# Fitting an antibody to a polar site on a helix-turn-helix protein

Charged and polar side chains are comfortable in water, so a binder that covers them must replace the interactions they lose. That was the problem posed by this site on a Cro/C1-type HTH DNA-binding domain-containing protein from Lachnospiraceae bacterium XBB1006, where acidic loops adjoin helices bearing arginine, asparagine and tyrosine.

Target sequence: MAEDFISKRIQQILSERNWSTYRLVKECGCSRNSVYNAVSGEHDIQVSTLFSICEALNITVTEFFHADPETEIVKTEQEKLLLQSFRSMGEDSRLRMMGYVQALADEENRKRDK

Starting antibody Fv: VH: QVQLQQSRAELARPGASVKMSCKASGYTFTSYAIQWVKQRPGQALEWIGYIKPYSGTTKNNQKFKDKATLTADKSSSTAYMQLSSLTSDDSAVYYCARIRSDDAYWGQGTTLTVSS VL: DIVLTQSPAILSVTPGDSVSLSCRASQSIEEALHWYQQRSHESPRLLITYANFLASGIPSRFSGNGSGTDFTLNINSVETEDFGMYFCQQVYNYPKTFGGGTKLEIK

Predicted complex (target, then binder):
């Protein structure tokens, strides 16, 4: 339900990080009461509380509301350019590029294994 | 000042239904869940469930799923609990409460007596 | 359901004594435990939330500690108004559940 999204999203992130709510309280610049009330989902929370929680979790508000695991957030101009270039390519060029990317990734993995 | 005023004591027969009320004042009714709790004489408290008045969303203890129905009227700032198919086991004091991490406010309780 | 076991069932003390009341959970509830006081014929009164946070308006002679499964409510220098029932409640999982209570009575 949309009403429960904020509390469920906070709980999801804590679970993914194996954090207790107590850990979030320690990291948050907002009051202990505000954190516990936000996680419970039983009461309305202040937007300022949401911002403080995002800061404690080291994520942006955009990342907080982006719960879809099927998509990625493009963070750098290099990543953006790479995606835009790939999308502008025809199918043959895309296959060649993926092959090159895989070869570079394989080379990097060999270095790391040594 | 935050206050929860509950309806008066009820006397009912087995098989009947009753609807008790919890009128809130002194705060924004729609921003906080209202909890409902049962206490039979000399016994511990039992959590029935809560309602979020803005949306009407409820969370119910499975033991009370078919016994208690929680509703709220935003315009009157009043939460309601209806108890159906009453038996003598339903004789108890029923409390409403607004419970947060820093404070709580309880109604005075509504006594229900179910007798043949 | 998470079961909370309170001990002792009855605790008889003289005003001025310091006491500790125990609440044990059937599984870890982290710190998600509240403490309530209930005097005869009165509504419950919130004392402690989340194991150790003193609720608004509660005297500092009350304190709580614990996490996981073992929790304690402490009353430093019991006063005559402190006699009554004390309940713990877990708010970790639904359904929320209460302990059976400890009666604090005058010796």
């Amino acid at each position: 339900m949309a009403e429960d999204f904020i509390s469920k999203r906070i709980q999801q992130i804590l679970s993914e990080r194996n954090w207790s709510t107590y850990r979030l309280v320690k990291e948050c610049g907002c009051s202990r009461n505000s954190v516990y009330n936000a996680v419970s989902g039983e009461h309305d929370i202040q937007v300022s509380t949401l911002f403080s929680i995002c800061e404690a979790l080291n994520i942006t508000v955009t990342e907080f509301f982006h719960a879809d695991p099927e998509t990625e957030i493009v963070k750098t101009e290099q990543e953006k350019l790479l995606l835009q270039s790939f999308r502008s390519m025809g199918e043959d060029s895309r296959l060649r590029m993926m092959g090159y990317v895989q070869a570079l990734a394989d080379e990097e993995n060999r270095k790391r294994d040594k | 000042q935050v206050q929860l005023q509950q309806s008066r004591a009820e006397l009912a027969r087995p098989g009947a239904s009753v609807k008790m009320s919890c009128k809130a004042s002194g705060y924004t009714f729609t921003s906080y869940a209202i909890q409902w709790v049962k206490q039979r004489p000399g016994q511990a408290l039992e959590w029935i469930g809560y309602i979020k008045p803005y949306s009407g969303t409820t969370k119910n203890n499975q033991k009370f799923k078919d016994k208690a129905t929680l509703t709220a009227d935003k315009s009157s700032s009043t939460a309601y609990m209806q108890l159906s198919s009453l038996t003598s086991d339903d004789s108890a004091v029923y409390y409403c409460a607004r419970i947060r991490s820093d404070d709580a406010y309880w109604g005075q309780g509504t006594t229900l007596t179910v007798s043949s | 359901d998470i079961v909370l076991t309170q001990s002792p069932a009855i605790l008889s003390v003289t005003p001025g004594d310091s006491v500790s009341l125990s609440c044990r959970a059937s599984q870890s509830i982290e710190e998600a435990l509240h403490w309530y006081q209930q005097r005869s014929h009165e509504s419950p009164r919130l004392l402690i939330t989340y194991a150790n946070f003193l609720a608004s308006g509660i005297p500092s002679r009350f304190s709580g500690n614990g996490s996981g499964t073992d929790f304690t409510l402490n009353i430093n220098s019991v006063e005559t108004e402190d006699f009554g029932m004390y309940f713990c409640q877990q708010v970790y999982n639904y359904p929320k559940t209460f302990g059976g209570g400890t009666k604090l009575e005058i010796k």

Antibody residues carry H: or L: for the heavy or light chain, target residues have no prefix, and numbering is sequential along each chain. All structures and binding effects were computed, and only experiments could confirm them.

Initially, the heavy chain covered the E42–D44 loop and reached N33, while the light chain met Y22, R32 and Y36 and helped surround E42. Each step mutated the incumbent, the best design so far.

## 1. L:E31D and L:F53E

In CDR-L1, L:E31 packed against Y22 and Y36, hydrogen-bonding to Y36 and the Y22 backbone. In CDR-L2, L:F53 rested on N33. The variant scored below the starting design and gave no reliable pose. The shorter aspartate may have fallen short of its partners, though either mutation could have been responsible.

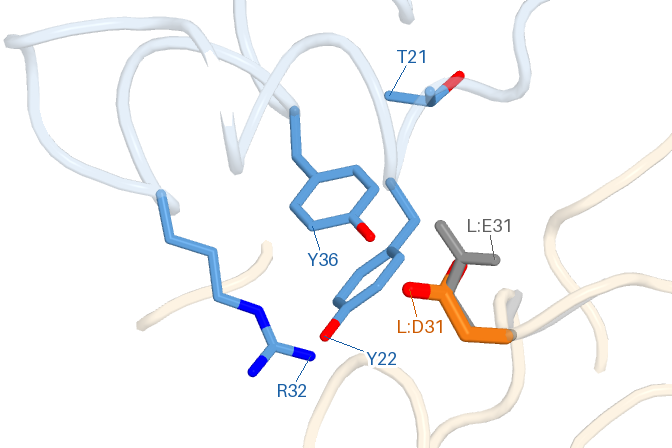
L:E31D overlaid on the earlier pose near Y22, R32 and Y36, with the old side chain gray, the new one orange and target residues blue. Dashes in these pictures mark polar contacts in a single prediction; the text counts only contacts that most of the models share.

## 2. H:A33P and H:S101N

The backbone of H:A33 in CDR-H1 hydrogen-bonded to H43 and the E42 backbone, while H:S101 in CDR-H3 bonded to N33 and N37. Predicted affinity decreased sharply, and the antibody could not be placed confidently. Proline lacks an amide hydrogen and may have disrupted the backbone pairing; asparagine may also have crowded N33.

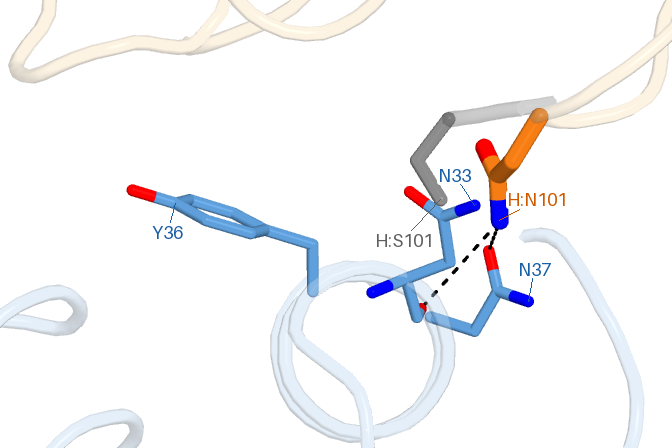
H:S101N beside N33, Y36 and N37.

## 3. L:T49E and L:N52Y

Framework residue L:T49 grazed R32, to which L:N52 in CDR-L2 hydrogen-bonded. This pair scored far below the incumbent. No dependable structure emerged, but a bulky tyrosine plausibly fitted poorly where a small polar group had met the arginine.

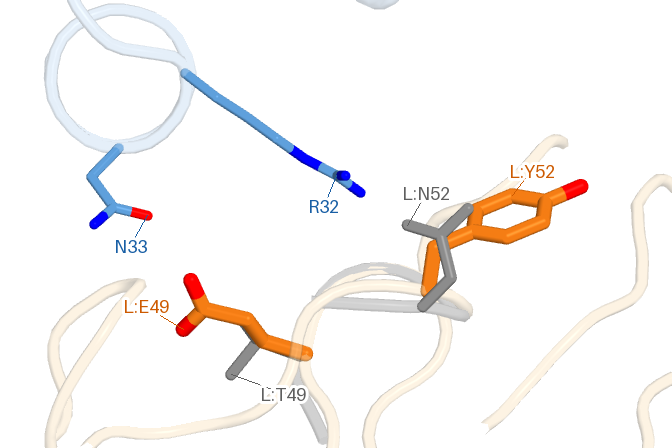
L:T49E and L:N52Y superimposed on the earlier pose, near R32 and N33.

## 4. H:Y50W and L:Y50D

H:Y50 in CDR-H2 lay against E42. L:Y50 in CDR-L2 packed against Y36 and made a backbone hydrogen bond to R32. A large decrease in predicted affinity followed, leaving the pose uncertain. Enlarging one ring or removing the other could have spoiled the packing.

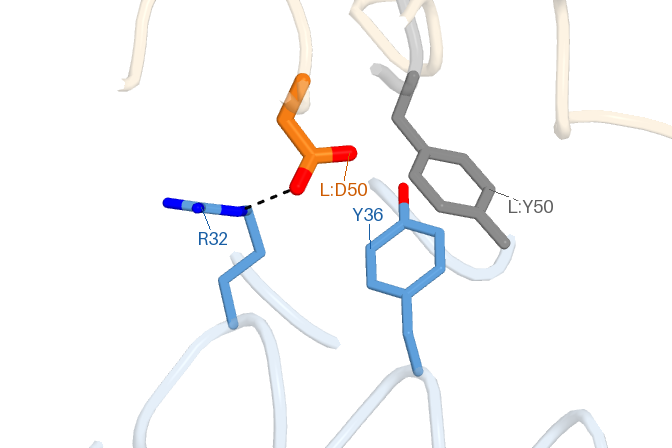
L:Y50D with R32 and Y36.

## 5. H:Y54R and H:R100K

H:Y54 in CDR-H2 had no lasting target contact, and H:R100 in CDR-H3 leaned on H43. Predicted affinity increased, and both mutations were carried forward.

H:R54 formed a salt bridge with D44, H:K100 kept the H43 contact, and L:F53 gained packing against Y36. Giving an acidic residue a positive partner seemed the likeliest benefit, although the mutations were not tested separately.

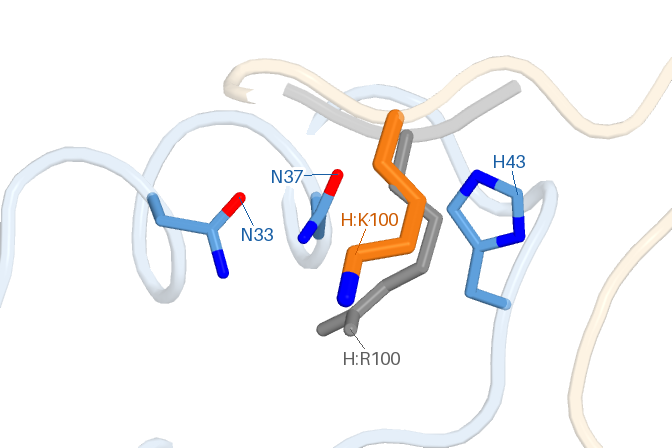
H:R100K near N33, N37 and H43.

## 6. H:K52R and L:F53E

In the new incumbent, H:K52 in CDR-H2 paired with D4 and hydrogen-bonded to the G41 backbone, while L:F53 touched Y22, R32 and Y36. The variant scored above the incumbent and replaced it.

H:R52 traded D4 for salt bridges with E3 and D44, bonded to the G41 and E42 backbones, and packed against E3, E42 and H43. L:E53 paired with R32. Elsewhere, H:R54 gained a bridge to E3, while hydrogen bonds from H:T57 to E3 and L:E31 to Y22 disappeared. Arginine's broad, donor-rich head probably suited the acidic loop. L:F53E had also appeared in step 1, so its partner mutation or surroundings evidently mattered.

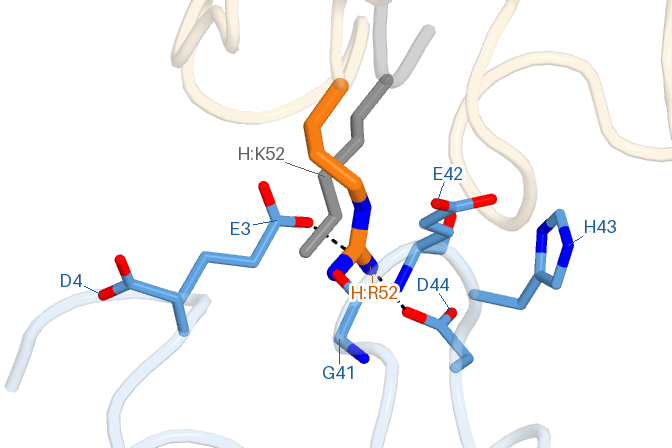
H:K52R among E3, D4 and the G41–D44 loop.

## 7. L:N52S and L:Y94F

L:N52 hydrogen-bonded to R32, and L:Y94 in CDR-L3 to E42. Predicted affinity decreased steeply. The serine only brushed R32, and phenylalanine, lacking tyrosine's hydroxyl, made no stable contact. Losing either bond, or both, probably explained the drop, despite new packing between L:Y50 and N33.

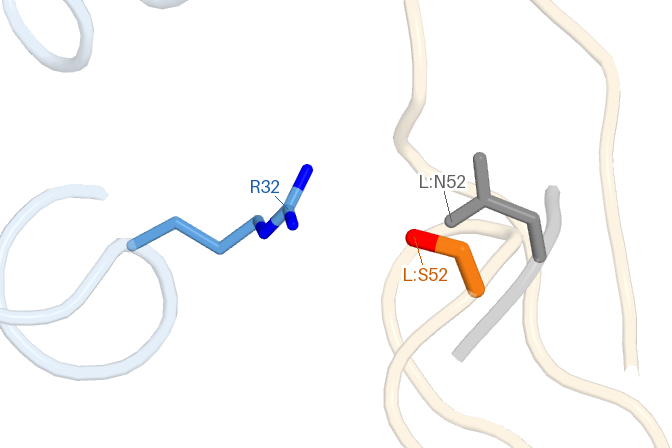
L:N52S next to R32.

## 8. H:R54N and L:T49K

H:R54 bridged E3 and D44, whereas L:T49 scarcely reached R32. The result scored far below the incumbent, without a trustworthy pose. Asparagine removed a positive charge near acids and lysine added one near arginine, so both were plausibly unfavorable.

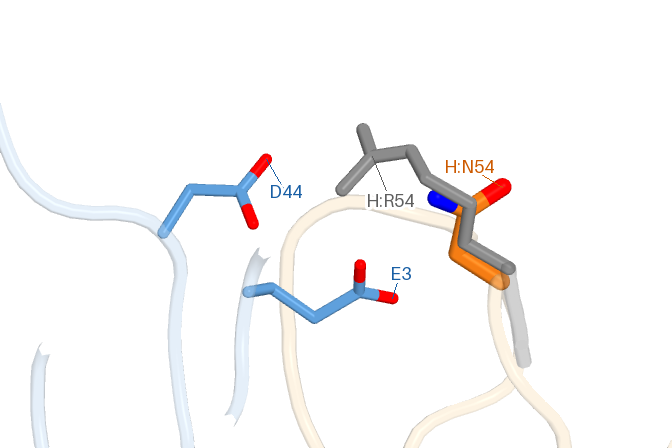
H:R54N with E3 and D44.

## 9. H:Y32R and L:Y50S

H:Y32 in CDR-H1 rested against H43, as L:Y50 did against Y36. Replacing them greatly decreased predicted affinity. The geometry was unresolved, but neither a flexible arginine nor a small serine was likely to reproduce the packing of an aromatic ring.

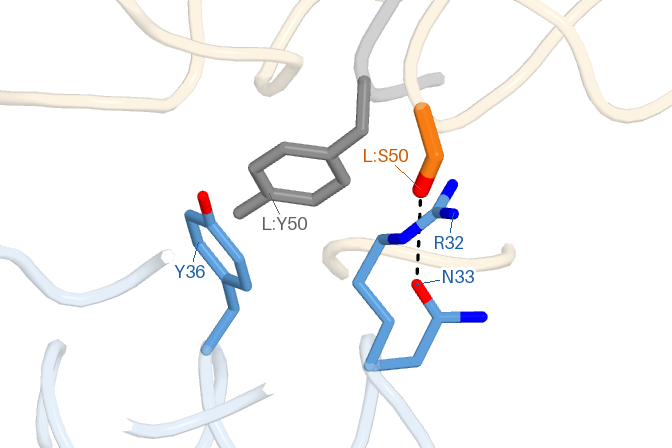
L:Y50S beside R32, N33 and Y36.

## 10. H:Y32K and H:D102S

H:Y32 contacted H43, and H:D102 in CDR-H3 packed against N33. This design scored far below the incumbent. Lysine still lay against H43, but serine hardly reached N33, and H:S31 lost a hydrogen bond to D44. The tyrosine ring may have supported CDR-H1 in a way that lysine could not.

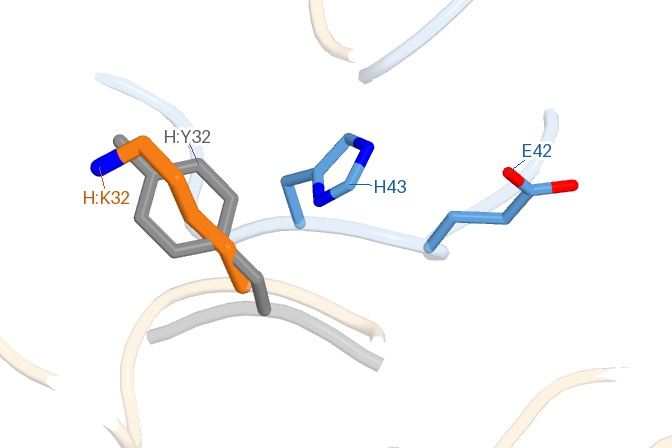
H:Y32K near E42 and H43.

## 11. H:S31F and H:D102G

H:S31 in CDR-H1 held D44 through packing and through backbone and side-chain hydrogen bonds; H:D102 touched N33. Predicted affinity was essentially unchanged, and the incumbent stayed.

Phenylalanine preserved the backbone bond and packing with D44, while glycine nearly lost N33. H:S101 gained a hydrogen bond to N37 as bonds from H:A33 to H43 and H:R52 to E42 vanished. The apparent tolerance of glycine cast suspicion on H:Y32K in step 10, without isolating it.

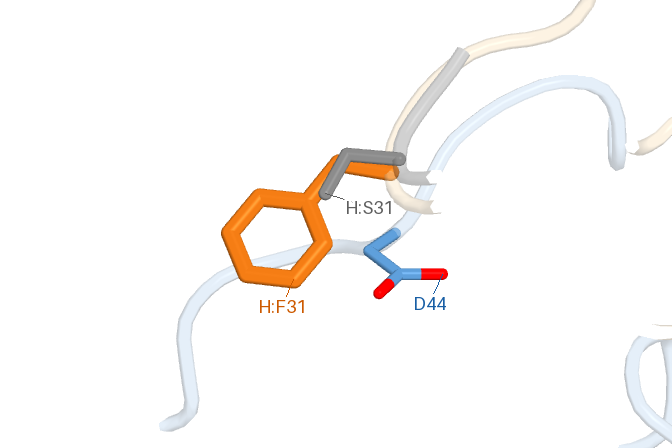
H:S31F alongside D44.

## 12. H:Y50K and L:E30N

H:Y50 packed against E42, while L:E30 in CDR-L1 skimmed S20 and Y22. The pair scored far below the incumbent and yielded no convincing pose. Lysine offered E42 an opposite charge, yet this result and step 4 suggested that tyrosine's shape might matter more.

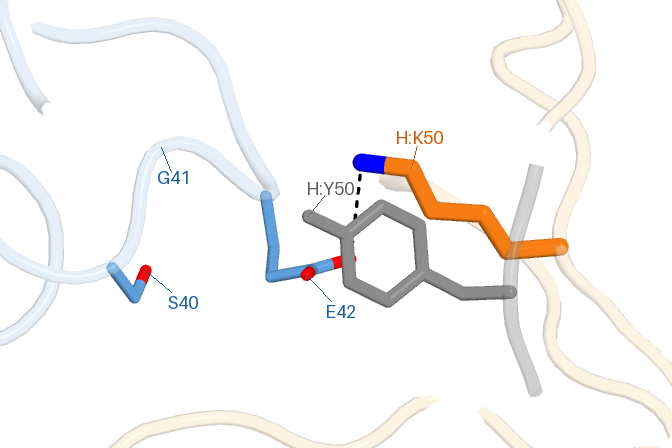
H:Y50K by S40, G41 and E42.

## 13. H:T30S and H:S31D

In CDR-H1, H:T30 lightly touched E3 and D44, and H:S31 hydrogen-bonded to D44. Predicted affinity decreased greatly, with no reliable complex to inspect. Since phenylalanine had been tolerated in place of H:S31, repulsion between the new aspartate and D44 was a likelier cause than the missing hydroxyl.

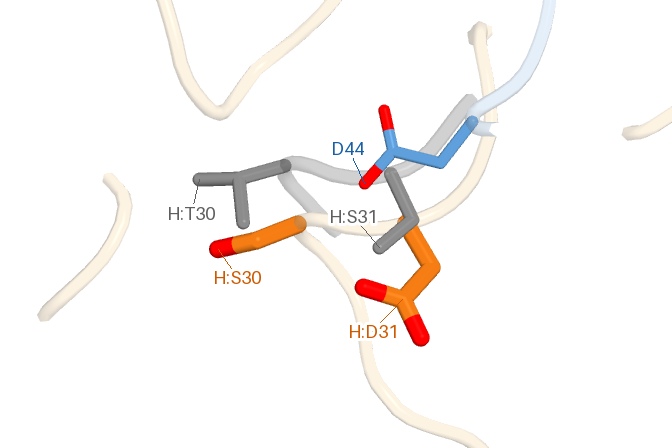
H:T30S and H:S31D near D44.

## 14. H:S55G and L:Y94V

H:S55 in CDR-H2 packed against and hydrogen-bonded to E3, and L:Y94 bonded to E42. The variant scored below the incumbent.

Glycine kept only a backbone bond to E3, and valine had no persistent contact. H:R52 and H:T57 gained hydrogen bonds to E3, but H:R54 lost its bridge there and H:R52 its packing against H43. As in step 7, depriving E42 of a hydroxyl partner may have contributed.

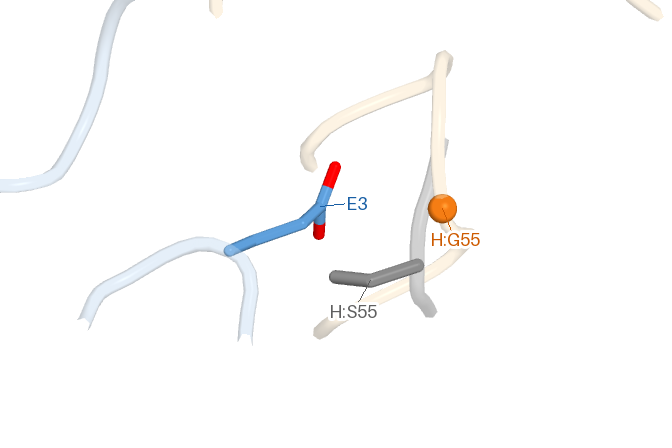
H:S55G next to E3.

## 15. L:A32T and L:N52D

L:A32 in CDR-L1 made no consistent contact, while L:N52 hydrogen-bonded to R32. Predicted affinity increased, making this variant the incumbent.

L:T32 packed against Y36, L:D52 formed a salt bridge with R32, and L:Y50 gained contact with N33. Unlike the earlier tyrosine and serine, aspartate kept asparagine's size while adding a complementary charge. That probably helped, though threonine's packing could share the credit.

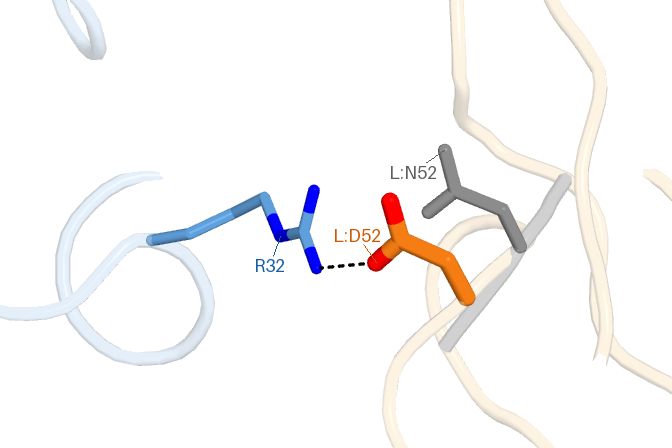
L:N52D beside R32.

## 16. L:E53F and L:V91T

L:E53 paired with R32 and hydrogen-bonded to N33; L:V91 in CDR-L3 had no regular target partner. Predicted affinity decreased, so the incumbent remained.

Phenylalanine only grazed R32, L:T91 found no steady partner, and Y36 lost its hydrogen bond with L:E31 and its packing with L:T32. This supported a role for the L:E53 charge, although an indirect effect of L:V91T remained possible.

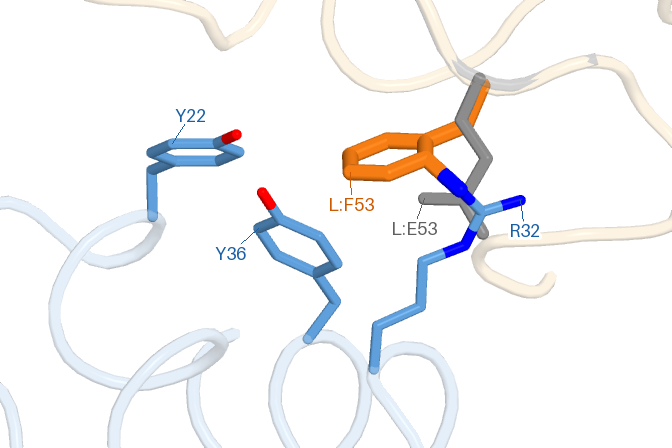
L:E53F near Y22, R32 and Y36, with the previous binder overlaid on the new pose.

## The resulting design

The best design came from step 15 and scored far above the start, with a moderately confident predicted interface. It carried H:K52R, H:Y54R, H:R100K, L:A32T, L:N52D and L:F53E.

Final sequence: VH: QVQLQQSRAELARPGASVKMSCKASGYTFTSYAIQWVKQRPGQALEWIGYIRPRSGTTKNNQKFKDKATLTADKSSSTAYMQLSSLTSDDSAVYYCARIKSDDAYWGQGTTLTVSS VL: DIVLTQSPAILSVTPGDSVSLSCRASQSIEETLHWYQQRSHESPRLLITYADELASGIPSRFSGNGSGTDFTLNINSVETEDFGMYFCQQVYNYPKTFGGGTKLEIK

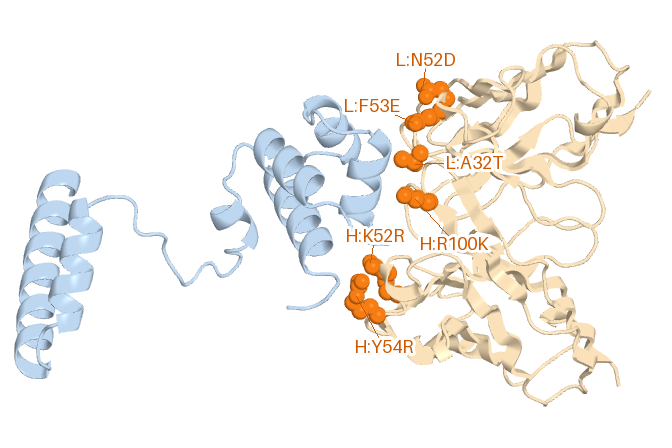
The whole final complex, with the target pale blue, the binder pale orange and side chains that differ from the start as orange spheres.

## What this target wants from a binder

The predictions favored matching charge patch by patch: arginines at H:52 and H:54 facing E3 and D44, and carboxylates at L:31, L:52 and L:53 around R32. Reach appeared to matter too, with aspartate retained at L:52 and glutamate at L:31.

They also favored preserving the backbone pairing of H:S31 and H:A33 with the E42–D44 loop, and the hydroxyl of L:Y94, which met E42 alongside the untested H:Q35 and L:K96. Tyrosines at H:32, H:50 and L:50 supplied packing against H43, E42 and Y36 respectively, with L:T32 also touching Y36.

Because mutations came in pairs, these individual preferences remain inferences. On balance, the predictions argued against an acid at H:31, proline at H:33, lysine at L:49, a much larger or smaller side chain at L:52, and replacing those interface tyrosines, even with a seemingly complementary charge.